# Substitutions in a minibinder against PHLOEM PROTEIN 2-LIKE A1

The target was PHLOEM PROTEIN 2-LIKE A1 from flowering plants, or possibly one domain of it, and the binder was an 84-residue minibinder.

Target sequence: MQKYWVDESGYNCFTVYARDLSITWSSEQRYWHWLPLNDSSNEADIAVASLQNVCWLEVQGKLDASHLSPRVTYEVAFLVMMKDSSYGWNAPVTLKLECPGVDKKERTEILKDKFKNEFSELLVGTFSTGKGMEGDIKFSMFESGAWKRGLVIKGAVIHPAKSVKD

Starting design: QKLNSLNFKEFKKYLQRAKKKNGFMSSDIKLLLKVHKAVQKKTGKKKVDLLDVFEYVVENYPKEARALTKILEAVIDLVKKDNQ

A model of the two together, with the target as the first chain:
Amino acid sequence: MQKYWVDESGYNCFTVYARDLSITWSSEQRYWHWLPLNDSSNEADIAVASLQNVCWLEVQGKLDASHLSPRVTYEVAFLVMMKDSSYGWNAPVTLKLECPGVDKKERTEILKDKFKNEFSELLVGTFSTGKGMEGDIKFSMFESGAWKRGLVIKGAVIHPAKSVKD
Amino acid sequence: QKLNSLNFKEFKKYLQRAKKKNGFMSSDIKLLLKVHKAVQKKTGKKKVDLLDVFEYVVENYPKEARALTKILEAVIDLVKKDNQ
């Protein structure tokens, strides 16, 4: 399920909800529970993915870039929250962004003590559409090494990057 | 549920079906068969939960784990289809 909206500047924005992400073993209750989103202002049947316990965290998403506004620098971020019961987040999580015709981008982030009890943006990366972009934007989050728990994934958001005064 | 538990003969058959459909490497298939036997020995059970195979792979074969996990996902998908 995707959500589309237009920002204050008239640019196209998207949310890719967790059900449309590829989450390794997400159908296995040993590793993931699917819970309703408690958002009384939005009554869509939105489920979030709640991590029970994994050592192999692998989350992948994509979006058709042809629907993005041209001549815009976009930001891709996962919408995530850490429950109070979370632990195992001392090792860096690898975040990758792949765009058509652009070199792959990669960054790492340590999630310990971040995103507590409120959905927030975990930045994957930024890209520019130029005159227009064809193909899929692919984004991912990966870590394998420590047993991890307490991460909740609402989805990913693709929106114009915050402008720094040029 | 027990849908993900297979004995060695069943697991070998599903691995061959998954290999035929996806072109997985024979060396990875052989390694998963060794892992099934190792988990069987550790648990003492003839039927082995494939998620226990997965966890064994991540702990003992981290370099191969990405490739082996994709094979295990394909096997579980085949098992689920057969039991619908």

The site spanned loops and strands of the target, combining the aromatic residues W25, Y31, W56 and W147 with the charged E28, R30 and E58. The binder met it mainly through helices 3 and 4. All structures and outcomes here are computational predictions, untested by experiment.

Each mutant was made from, and compared with, the best design so far, called the working design. Substitutions always refer to the binder.

## L51Y and R66T

L51 in helix 3 packed against target W25, E28, R30 and Y31, while R66 in helix 4 lay against target W56 and formed a salt bridge with target E58. The binder bearing L51Y and R66T was predicted to stick less well than the working design, and was dropped. No reliable pose emerged. Crowding by tyrosine or loss of arginine's reach could have been responsible.

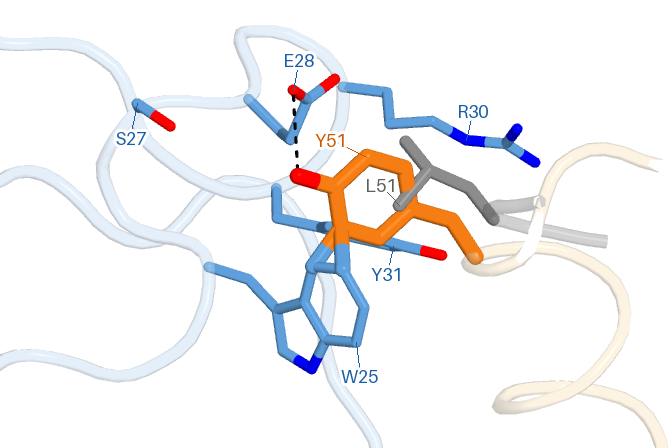
L51Y is shown near target W25, E28, R30 and Y31, with the old side chain gray, the new one orange and target residues blue. Only one of the repeated predictions is pictured each time, with dashes for its possible hydrogen bonds; the description keeps to bonds found in a majority of the models.

## T69V and E73V

T69 and E73 in helix 4 both rested on target W25. The T69V/E73V mutant was expected to bind more tightly and became the working design. V73 stayed on W25, while V69 lay against target W56. Replacing a hydroxyl and a charge with hydrocarbon probably suited these tryptophans, although the individual contributions were not separated.

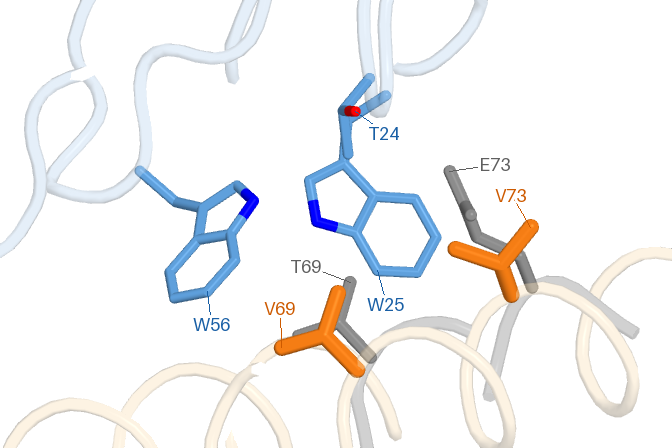
T69V and E73V are shown with target T24, W25 and W56.

## F54L

F54 in helix 3 sat among target W25, Y31, C55 and W56. In the model, F54L made the binder far less sticky, and it was rejected. The mutant had no dependable pose, perhaps because branched leucine could not replace a flat ring among aromatic neighbors.

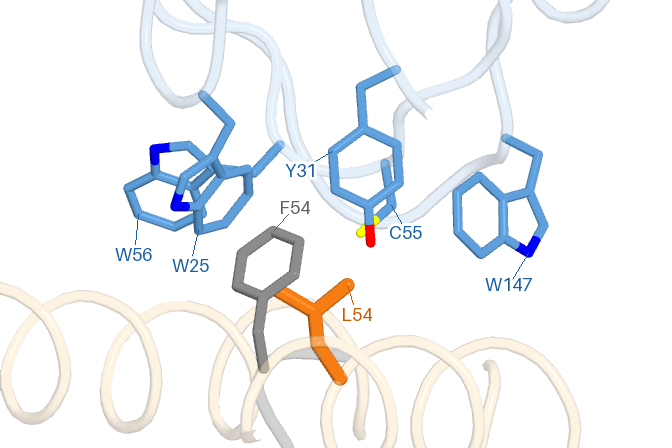
F54L is shown with target W25, Y31, C55 and W56.

## L51V and E59Y

L51 touched target W25, E28, R30 and Y31, whereas E59 in helix 3 had no consistent partner. With L51V and E59Y, the binder was predicted to hold less well, so neither was kept. Its placement was uncertain. Valine may have been too short to fill leucine's space, but tyrosine could also have interfered.

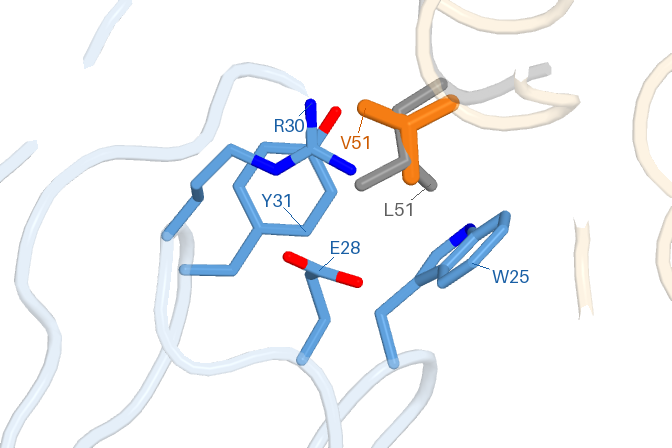
L51V is shown with target W25, E28, R30 and Y31.

## R66Y

In the working design, R66 lay against target W56 and F142. The R66Y mutant was expected to bind far more tightly and was carried forward. Y66 kept both partners, and binder K70 gained a salt bridge with target E58. A rigid ring probably matched this aromatic surface better than flexible, charged arginine.

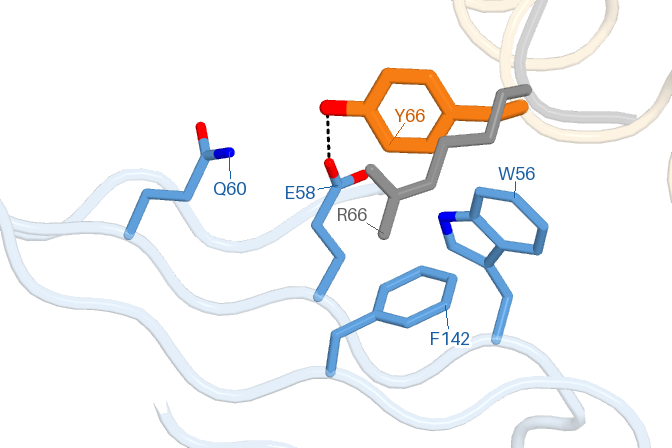
R66Y is shown with target W56, E58 and F142.

## E55D and I76N

E55 in helix 3 formed a salt bridge with target R30, hydrogen-bonded to target Y31 and packed against target W147. I76 in helix 4 touched target W25. Together, E55D and I76N rendered the modelled binder less sticky and were discarded.

D55 kept its partners, N76 added a hydrogen bond to target E28, and the backbone of binder L51 gained one to Y31. However, binder F54 lost target C55 and binder L72 lost W25. The lost packing may have outweighed the new polar contacts.

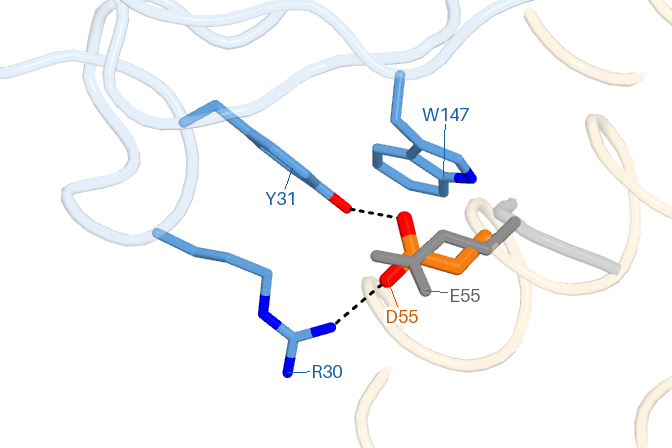
E55D is shown with target R30, Y31 and W147.

## A65M and Y66N

A65 in helix 4 touched target W56, and its neighbor Y66 covered target W56 and F142. The binder carrying A65M and Y66N was predicted to stick far less well and was set aside. It could not be placed with confidence. Methionine may have crowded W56, while asparagine gave up the ring that lay against it.

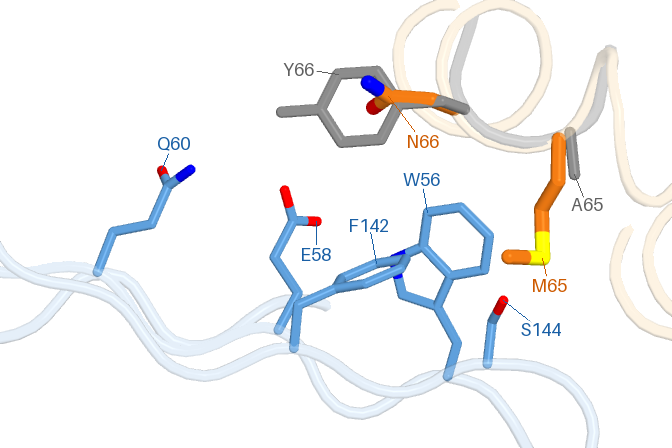
A65M and Y66N, laid onto the earlier design's pose, are shown with target W56, E58 and F142.

## E59M

E59 had no steady contact with the target. The E59M mutant was expected to bind about as well as the working design, which stayed unchanged. M59 only grazed target C55, G145 and W147, probably burying too little surface to matter.

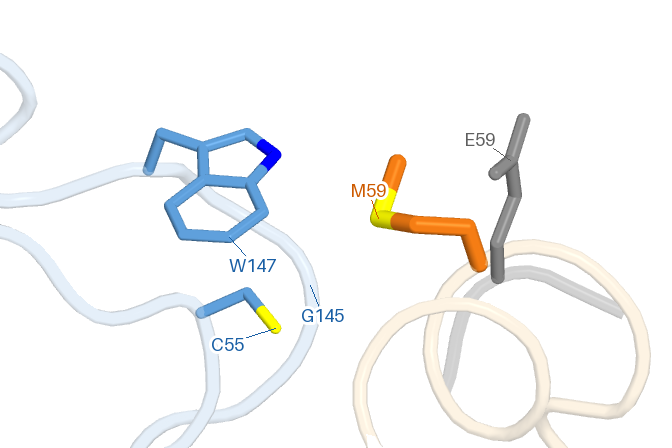
E59M is shown with target C55, G145 and W147.

## F54H and V69A

F54 contacted target W25, Y31, C55 and W56, and V69 also leaned on W56. Combining F54H with V69A made the binder much less sticky in the prediction, and the pair was rejected. No trustworthy pose was found. Both side chains became smaller, possibly leaving W56 poorly covered, but neither could be blamed individually.

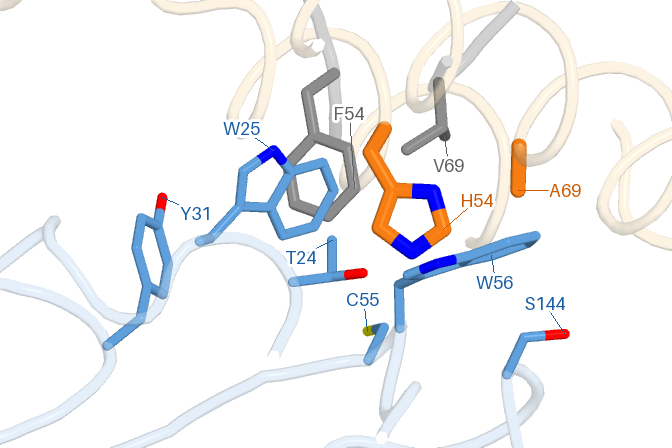
F54H and V69A are shown with target W25, Y31, C55 and W56.

## D49H

D49, in a binder loop, formed a salt bridge with target R30. The binder bearing D49H was predicted to stick far less well and was not retained. H49 merely brushed R30, and binder A65 lost contact with target W56. Removing a negative charge beside the arginine was the likely cause.

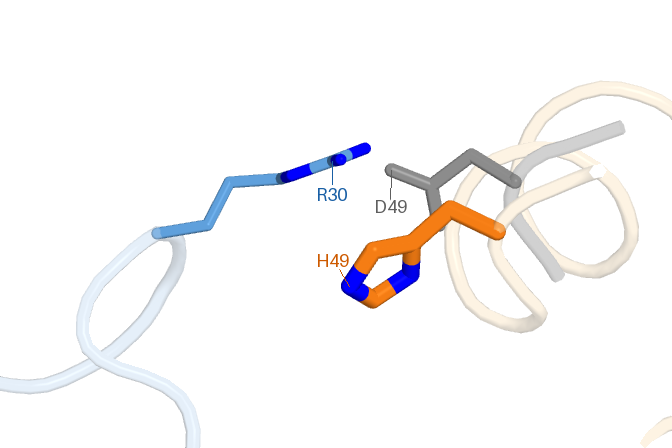
D49H is shown with target R30.

## V69I

V69 packed against target W56. The V69I mutant was expected to bind far less tightly, so valine stayed. I69 still touched W56, and the contacts did not explain the loss. The space may simply have been too tight for an extra carbon.

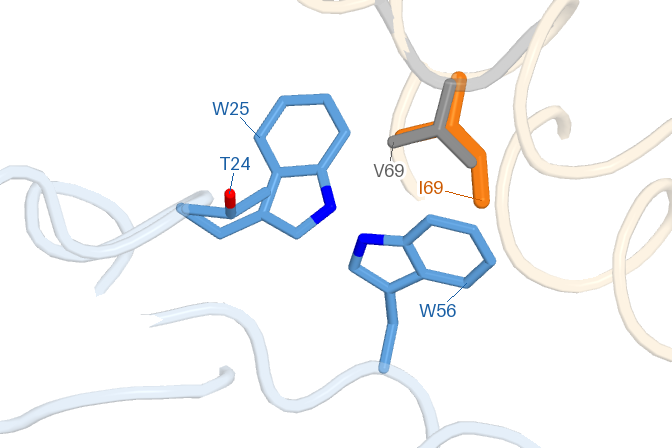
V69I is shown with target T24, W25 and W56.

## F54W

F54 occupied the space bordered by target W25, Y31, C55 and W56. F54W rendered the modelled binder far less sticky and was dropped. No convincing pose remained, suggesting that the larger double ring did not fit, despite being aromatic.

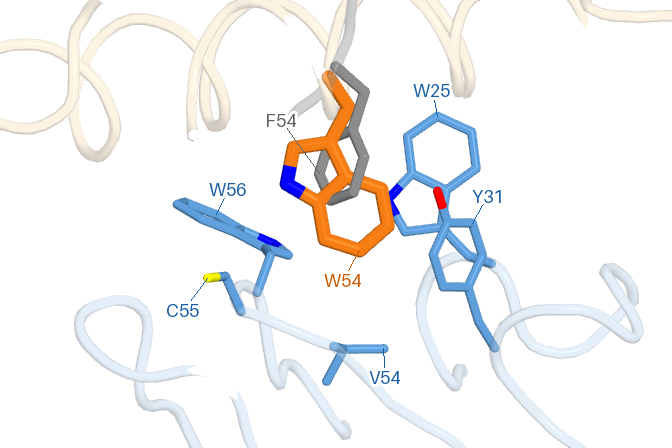
F54W is shown with target W25, Y31, C55 and W56.

## Y66Q

Y66 lay on target W56 and F142. With Y66Q, the binder was predicted to hold far less well, and tyrosine was retained. The mutant lacked a reliable pose. Like threonine and asparagine in the earlier pairs, glutamine offered a polar group without a broad face to set against these rings, which probably explained the loss.

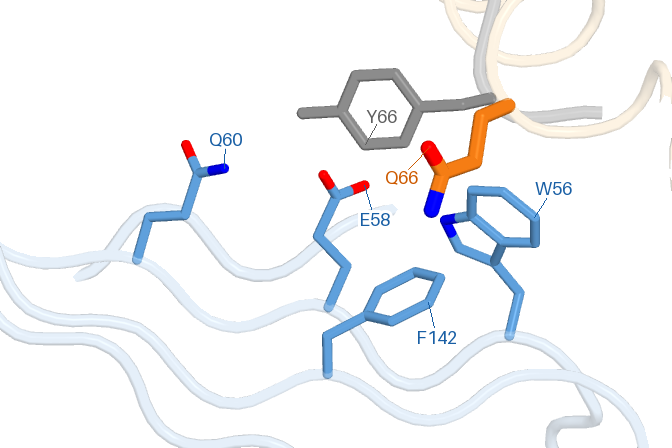
Y66Q is shown with target W56, E58 and F142.

## I76H

I76 rested on target W25. The I76H mutant was expected to bind more tightly and became the working design. H76 kept that contact, and also packed against and hydrogen-bonded to target E28. Its polar ring appeared to suit a boundary between aromatic and acidic residues. Asparagine had reached the same partners, but lacked a ring and had been accompanied by E55D.

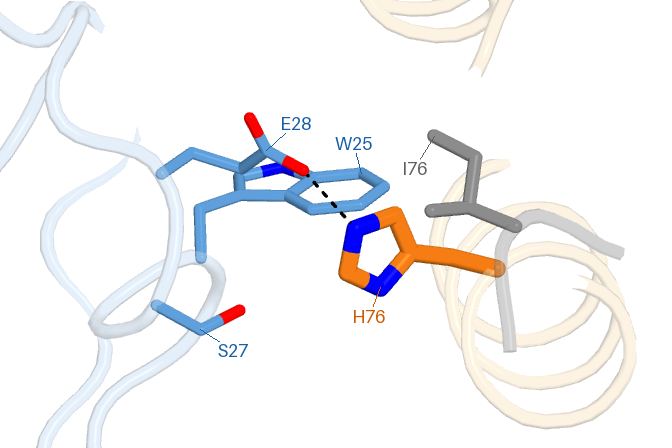
I76H is shown with target W25, S27 and E28.

## A65I and V69L

A65 and V69 both touched target W56 from helix 4. In the model, A65I and V69L made the binder far less sticky, and both were rejected. The complex had no dependable pose. Enlarging both side chains may have held the helix away from W56, consistent with the results for V69I and the pair containing A65M.

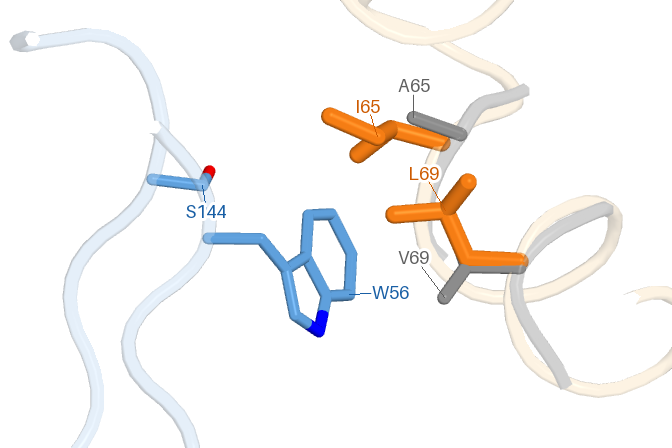
A65I and V69L, laid onto the earlier design's pose, are shown with target W56 and S144.

## L51F and V73Y

L51 contacted target W25, E28, R30 and Y31, and V73 also lay on W25. The binder bearing L51F and V73Y was predicted to stick far less well and was discarded. Its position was unresolved. The added rings may have overcrowded W25, although either alone might have been responsible.

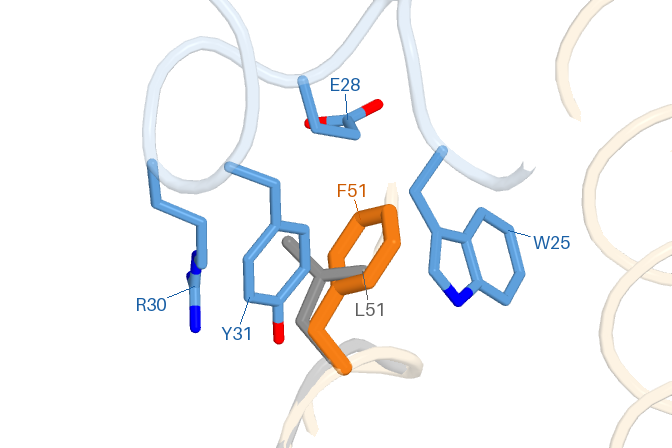
L51F is shown with target W25, E28, R30 and Y31.

## F54H and E59M

F54 packed against target W25, Y31, C55 and W56, while E59 still lacked a steady partner. The F54H/E59M mutant was expected to bind more tightly, and both substitutions were kept.

H54 hydrogen-bonded to W25 and packed against W25, Y31 and W56. It no longer touched C55, but M59 now lay against that residue and target W147. Binder E55 gained packing with Y31, while binder K70 lost its salt bridge to target E58.

E59M alone had made little predicted difference, and F54H had fared badly alongside V69A. Histidine may therefore have needed V69 intact, methionine covering C55, or both. Because H76 had also been introduced since those mutants, the credit could not be assigned.

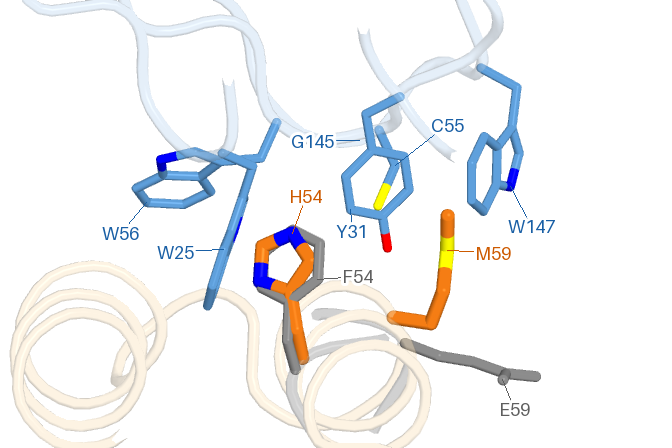
F54H and E59M are shown with target W25, Y31, C55, W56 and W147.

## The final design

The best design carried F54H, E59M, R66Y, T69V, E73V and I76H. It had a confidently modelled interface and was predicted to bind far better than the starting design.

Final sequence: QKLNSLNFKEFKKYLQRAKKKNGFMSSDIKLLLKVHKAVQKKTGKKKVDLLDVHEYVVMNYPKEAYALVKILVAVHDLVKKDNQ

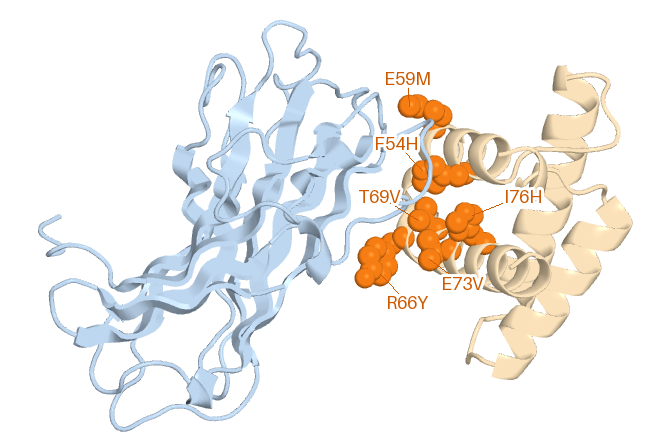
The final complex is shown with the target pale blue, the binder pale orange and side chains that differ from the start as orange spheres.

## What the target wanted from a binder

The predictions favored closely fitted packing around target W25 and W56. On W56, this meant tyrosine at binder position 66, small residues at 65 and 69 (alanine and valine), and V58 alongside. On W25, it meant the aliphatic L51, L72 and V73, with histidine at 76 also reaching target E28. Between the tryptophans, position 54 suited a single ring: phenylalanine, or histidine with M59 and V69 present.

The models also favored acidic residues near target R30. Binder D52 and E55 formed salt bridges to it in the final complex, and replacing D49 had been costly, although that residue made no steady contact in the final pose.

The predictions argued against leucine or tryptophan at 54, ringless polar residues at 66, and anything larger than valine at 69. Resizing L51, enlarging A65 or V73, and shortening E55 also looked unfavorable, but were tested only in pairs.